Scientist: The target is HpaR, the homoprotocatechuate degradation operon regulator from Actinomycetota.

Its sequence is: MALMRARESAMRVFRPVLAAHDLTEQQWRVLRCLAAEPAGLEVGEIAERTFLLGPSLSRILSRLDERGLVVRDTVAHDQRRCRVALADAGWDIVRTVAPHSEAAYGLIERRFGRQRLDHLTTLLDELAAIDWASPDPDDPDPEAAP

The starting minibinder is: GPSNLAAGLSPEEIAEVLTKKMDAIIADAAAQKDEGELFTIKEADSLLAEILKWIEDNGFDKELTDADLEAINDYMVERVL

The two are predicted to dock like this:
Amino acid sequence: MALMRARESAMRVFRPVLAAHDLTEQQWRVLRCLAAEPAGLEVGEIAERTFLLGPSLSRILSRLDERGLVVRDTVAHDQRRCRVALADAGWDIVRTVAPHSEAAYGLIERRFGRQRLDHLTTLLDELAAIDWASPDPDDPDPEAAP
Amino acid sequence: GPSNLAAGLSPEEIAEVLTKKMDAIIADAAAQKDEGELFTIKEADSLLAEILKWIEDNGFDKELTDADLEAINDYMVERVL
Repeated sequence: MALMRARESAMRVFRPVLAAHDLTEQQWRVLRCLAAEPAGLEVGEIAERTFLLGPSLSRILSRLDERGLVVRDTVAHDQRRCRVALADAGWDIVRTVAPHSEAAYGLIERRFGRQRLDHLTTLLDELAAIDWASPDPDDPDPEAAP
Repeated sequence: GPSNLAAGLSPEEIAEVLTKKMDAIIADAAAQKDEGELFTIKEADSLLAEILKWIEDNGFDKELTDADLEAINDYMVERVL
């Protein structure tokens, strides 16, 4: 719960900027993801990086395509392996919005503290790197609970 | 489809109906799994496709914004993965 509340609190700063450009959070997440890979990404790679399920990403990509913000390989027979990249208009949107994302991060850094933010980031990276598949002898066994 | 369960419902009633339906779909799928078995991404995709089809078939698609549909993805990811 604390993690989700912290994310939502941070997004309050950025959400008006997205609305001003007719973007949802998930649409921006996809555009930002594609900006990091100028040569493009397969749809499955986008889904993994953005935490979007296939049906949701498909709908988002259709919306972005309708606006001329992305280009994709329309000859692919498998939609999950279709490659997507930013179109020129998509790059224009990213270049316009990205400075506001950086400014929102900067505000968080000033209000929360750079050292505290760096420490939090380290802890979150450690949490995200936990290997859940490996057994932990200290884990409670639900079937052995009193 | 031919059903119009969304007709005359308030936004709050729509949210309640959708949440109950999503929970039921997830619970039915979880009941088919062995203890401790996790959902795969492919299973999560199928569950989301199922709720999105149900939304369309029952007339809810015209009552929901893109942001609402995106919130459904986040709900499914949180509950399933």

Colleague: Every structure and binding effect here is computed, not measured.

Scientist: In the first round, is D74A harmful or helpful to the complex?

Colleague: Harmful, by prediction. Asp74, on the binder's third helix, hydrogen bonds to target Gln26, which alanine's side chain cannot do. That loss may be the cause, though the variant cannot be placed reliably. The starting design remains the parent, our best so far.

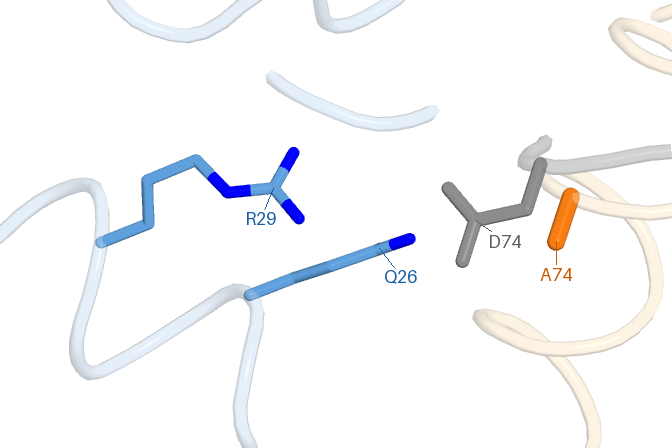
D74A near target Gln26 and Arg29, with the old side chain gray, the new one orange and target residues blue. Each close-up shows one of several predicted models, with close polar atoms joined by dashes; the text follows the consensus of the predictions, so the two can differ.

Scientist: In what direction, if any, would E70S move binding?

Colleague: Downward, in the model. Binder Glu70, also on helix 3, hydrogen bonds to target Thr24, forms a salt bridge with Arg59 and rests against Gln26 and Ile60. Serine's contacts are uncertain, but it probably lacks the charge and reach to stand in.

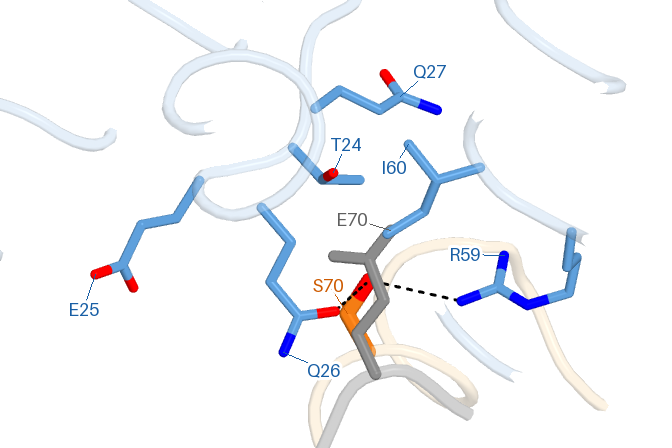
E70S with target Thr24, Gln26, Arg59 and Ile60.

Scientist: Does D45F weaken or strengthen the binder's grip?

Colleague: It weakens the predicted grip. Asp45, on binder helix 2, hydrogen bonds to the backbone of target Gly54 and touches Pro55. No dependable arrangement emerges for phenylalanine, whose ring could not supply that bond.

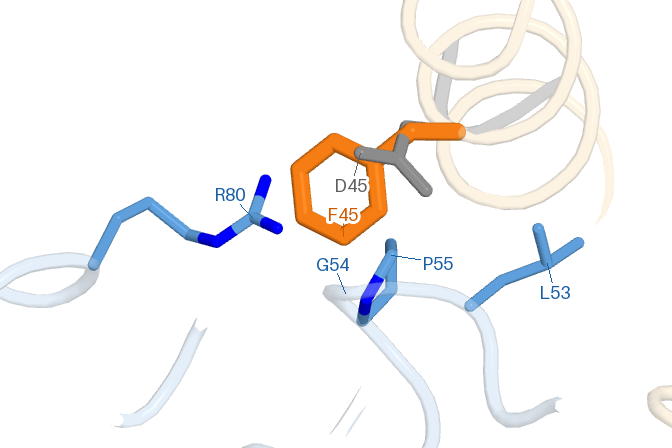
D45F laid onto the parent's pose, near target Leu53, Gly54 and Pro55.

Scientist: Does E70L hurt or help?

Colleague: It is predicted to hurt, and its placement is unresolved. Leucine offers bulk but no carboxylate for target Thr24 or Arg59, suggesting that a greasy side chain is not enough here.

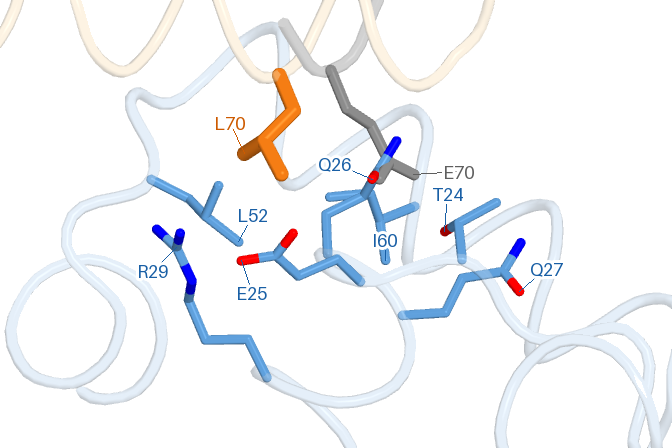
E70L with target Thr24, Gln26 and Ile60.

Scientist: Which way would L69Y move binding?

Colleague: Sharply upward, in the prediction, so this variant becomes the parent. Both side chains lie against target Arg59 from helix 3, but an aromatic ring may suit arginine's flat, charged end better. Elsewhere, binder Asp66 and Asn73 gain hydrogen bonds to target Gln27 and Ser56 respectively, while binder Glu70 loses touch with target Ile60.

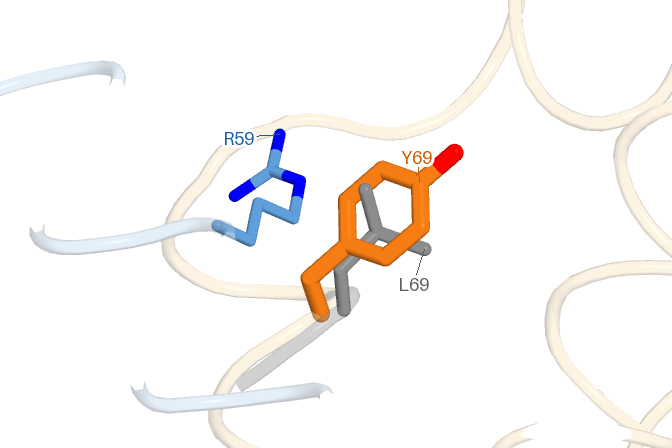
L69Y beside target Arg59.

Scientist: On this parent, does D66L loosen or tighten the grip?

Colleague: It loosens the modelled grip greatly. Binder Asp66, on helix 3, forms salt bridges with target Arg59 and Arg63 besides bonding to Gln27. Leucine can do none of that, which may be why the variant has no clear docking position.

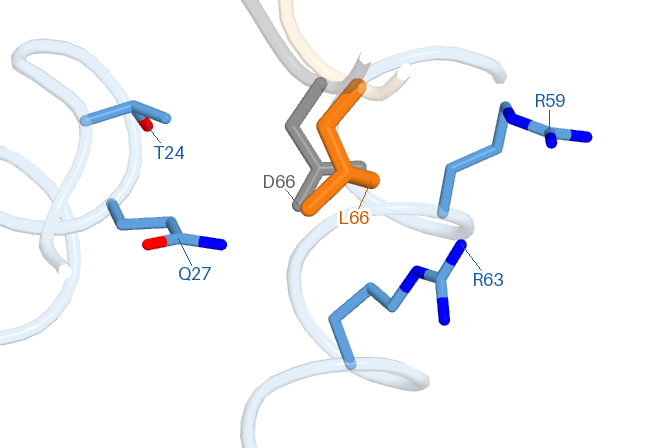
D66L with target Gln27, Arg59 and Arg63.

Scientist: Is N73S harmful or helpful?

Colleague: Neither; it is predicted to be roughly neutral, and the parent stays. Asn73, on binder helix 3, hydrogen bonds to target Ser56 and the backbone of Leu53. Serine keeps only the Ser56 bond, while binder Leu48 gains contact with that same residue, perhaps compensating.

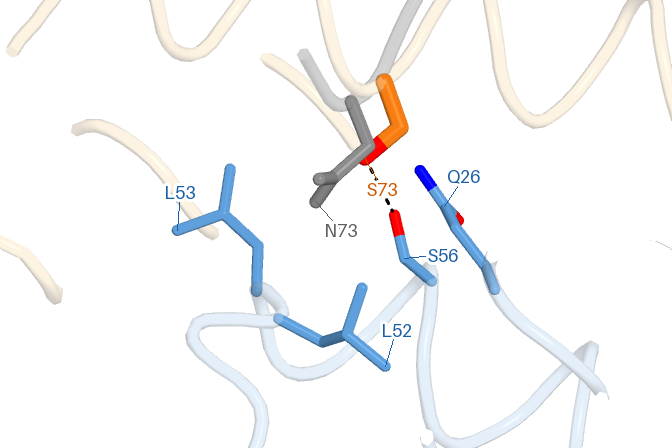
N73S with target Leu53 and Ser56.

Scientist: In what direction would E70D move binding?

Colleague: Upward by a large predicted margin, and it joins L69Y in the parent. Like glutamate in the previous parent, aspartate touches and hydrogen bonds to target Thr24 and Gln26, so the local contacts do not explain the gain. The shorter side chain may seat the binder better, since its Leu48 and Ala49 pick up contacts with target Ser56 and Pro55 respectively.

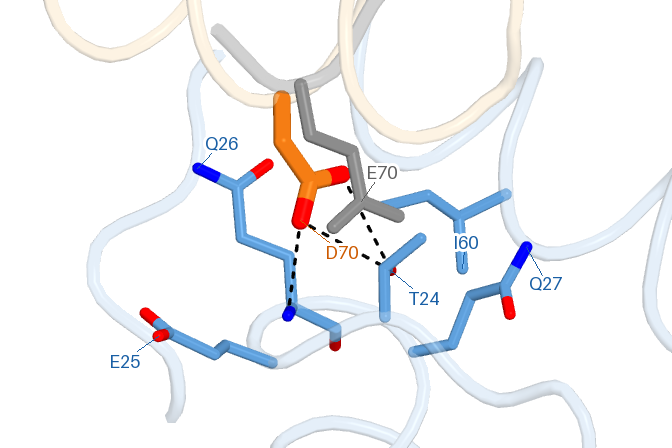
E70D with target Thr24, Glu25 and Gln26.

Scientist: Does D70H weaken or strengthen the grip?

Colleague: It is expected to weaken it severely, and no trustworthy pose emerges. Histidine's larger, mostly uncharged ring probably cannot reproduce aspartate's fit against target Thr24 and Gln26.

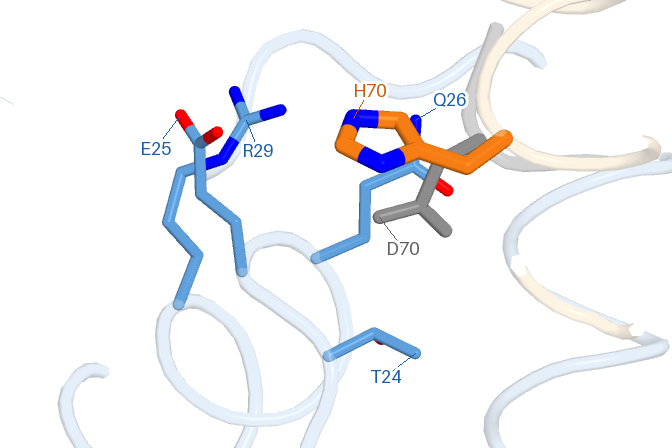
D70H with target Thr24, Gln26 and Arg29.

Scientist: Does A44M harm or help the complex?

Colleague: It harms the modelled complex. Either side chain meets target Leu53 from helix 2. With methionine, however, binder Asn73 loses its bond to that leucine's backbone, and binder Ala49 leaves target Pro55. The extra bulk may nudge the binder out of position.

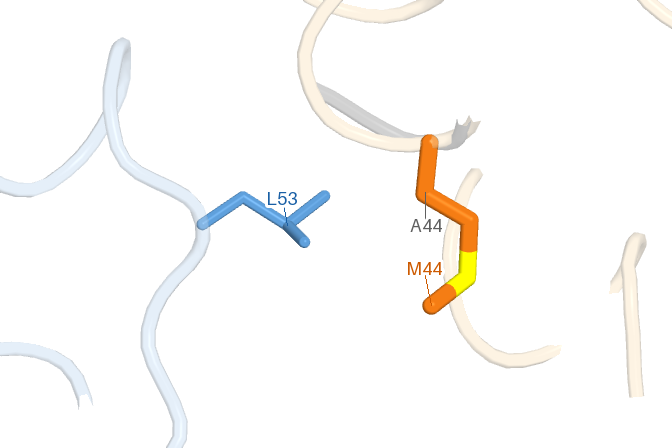
A44M beside target Leu53, with the parent laid onto the new pose.

Scientist: Which way, if any, does L48A shift binding?

Colleague: Predicted binding stays put, as does the parent. Leu48, on binder helix 2, covers target Leu53, Pro55 and Ser56. Alanine still reaches Leu53 and Pro55, although binder Ala44 loses its Leu53 contact. Leucine's full bulk seems dispensable.

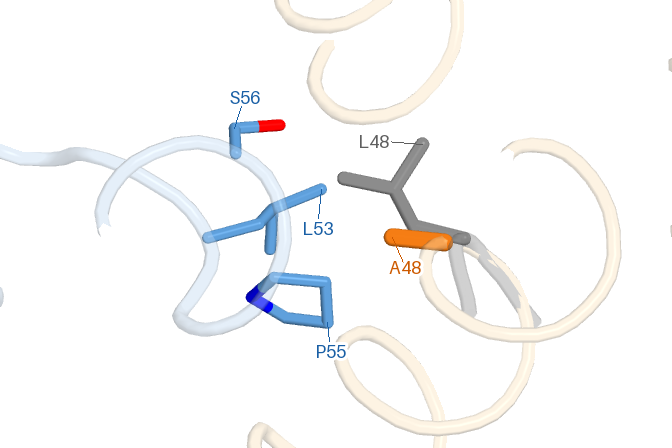
L48A with target Leu53, Pro55 and Ser56.

Scientist: Does E78R loosen or tighten the hold?

Colleague: Neither; the computed hold is essentially unchanged, and the substitution is not kept. Neither side chain at this helix 3 position engages the target consistently, which probably explains why reversing the charge matters so little.

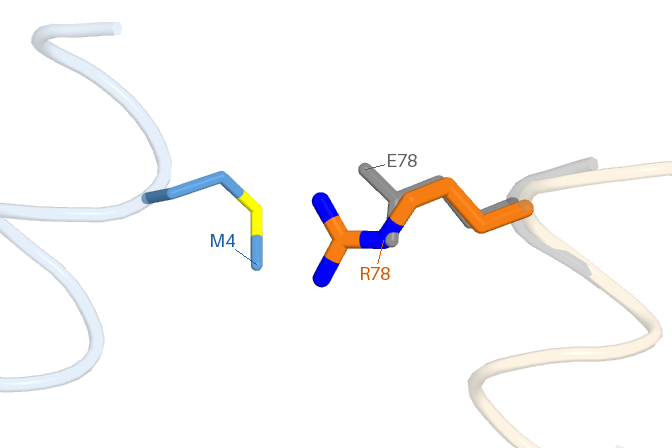
E78R with target Met4.

Scientist: Is D70T harmful or helpful?

Colleague: Very harmful, by prediction. Aspartate's bonds with target Thr24 and Gln26 sit at the start of a target helix, where negative charge is generally welcome. Threonine's contacts cannot be read reliably, but like serine it offers only a neutral hydroxyl, so the charge probably matters.

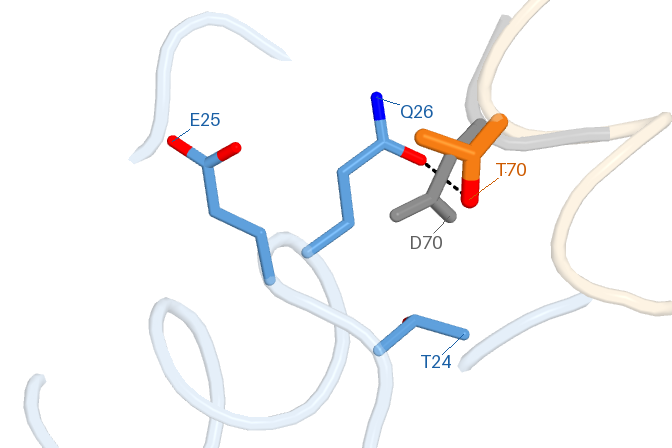
D70T with target Thr24, Glu25 and Gln26.

Scientist: Where would Y69S take binding?

Colleague: Steeply downward in the model, leaving the binding geometry uncertain. Serine keeps a hydroxyl but lacks the ring, supporting the idea that tyrosine's broad surface against target Arg59 is what counts.

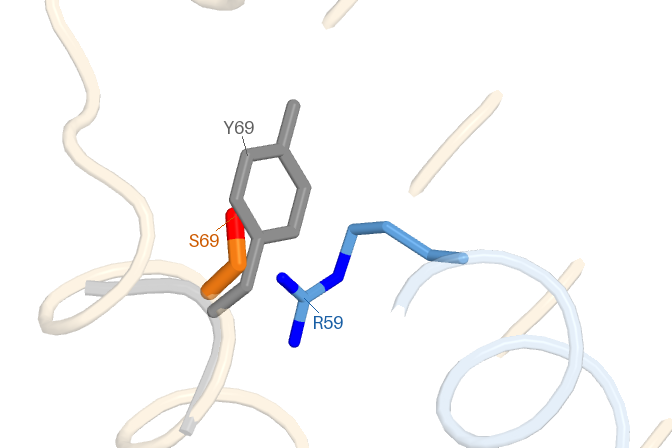
Y69S beside target Arg59.

Scientist: Does N73Y weaken or strengthen the grip?

Colleague: It weakens the predicted grip. Tyrosine spreads across target Gln26, Leu52, Leu53 and Ser56 and bonds to the backbones of Phe51 and Leu53, while binder Asp66 and Asp70 also gain contacts. Yet asparagine's hydrogen bond to Ser56 disappears, and binder Val77 lifts off target Leu53. Those losses may outweigh the gains.

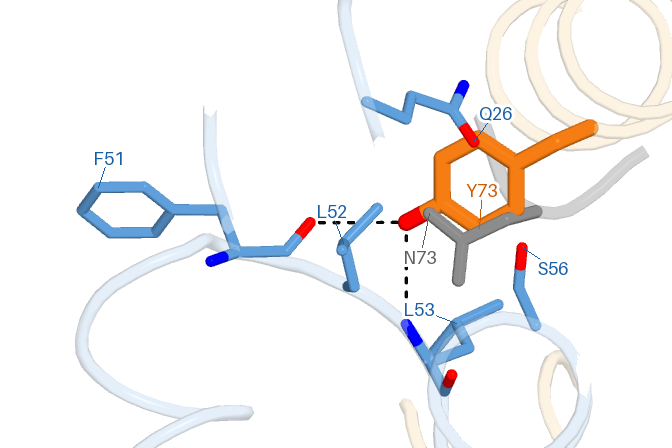
N73Y with target Gln26, Phe51, Leu52, Leu53 and Ser56.

Scientist: Does L52F hurt or help?

Colleague: Neither, in the prediction, so the parent stands. Binder Leu52, on helix 2, leans on target Pro55, and phenylalanine reaches Ser56 as well. Meanwhile binder Leu48 and Ala49 lose contact with Ser56 and Pro55 respectively, apparently an even trade.

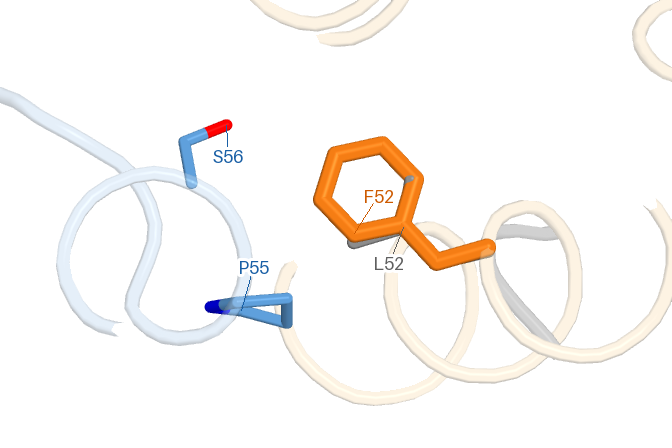
L52F with target Pro55 and Ser56.

Scientist: In what direction, if any, would L48Y move binding?

Colleague: Far downward, as computed. Tyrosine meets target Leu53, Pro55 and Ser56 as leucine does, but binder Ala44 parts from Leu53 and binder Ala49 from Pro55. Since alanine is tolerated here, the ring probably props helix 2 away from the target.

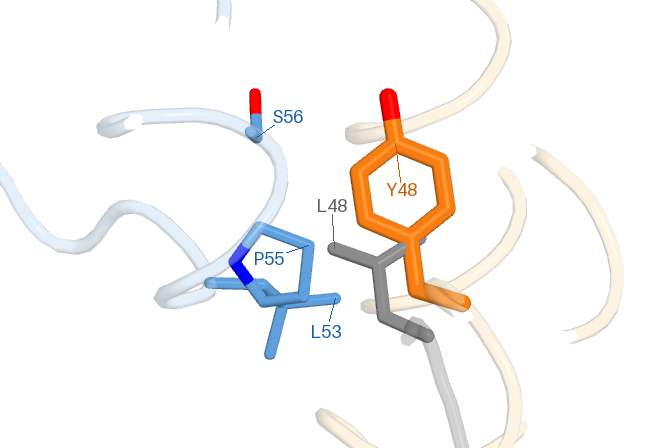
L48Y with target Leu53, Pro55 and Ser56.

Scientist: Which design ranks best overall?

Colleague: The one carrying L69Y and E70D. It is predicted to bind far better than the start, with a confidently modelled interface.

Its sequence is: GPSNLAAGLSPEEIAEVLTKKMDAIIADAAAQKDEGELFTIKEADSLLAEILKWIEDNGFDKELTDADYDAINDYMVERVL

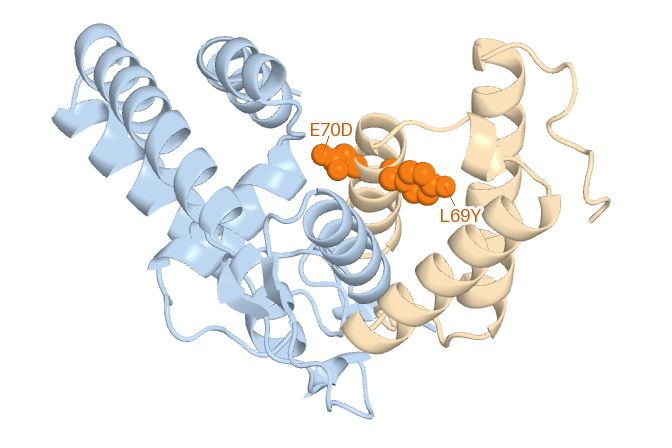
The whole final complex, with the target pale blue, the binder pale orange and the L69Y and E70D side chains as orange spheres.

Scientist: What does this target want from a binder?

Colleague: On binder helix 3, the predictions favor aspartate at 66 facing target Gln27, Arg59 and Arg63, tyrosine at 69 against Arg59, and a short acidic side chain at 70 for Thr24 and Gln26. They also favor a compact hydrogen bonding residue at 73, asparagine or serine, for target Ser56, and aspartate at 74 for Gln26.

On helix 2, they favor aspartate at 45 for the backbone of target Gly54, with modest nonpolar side chains over Leu53 and Pro55: alanine at 44, and leucine or alanine at 48. Binder position 52 accepts leucine or phenylalanine, and 78 tolerates a charge reversal. The predictions argue against removing the acids at 45, 66, 70 or 74, giving up the ring at 69, or adding bulk at 44, 48 or 73, even when the larger side chain touches more of the target.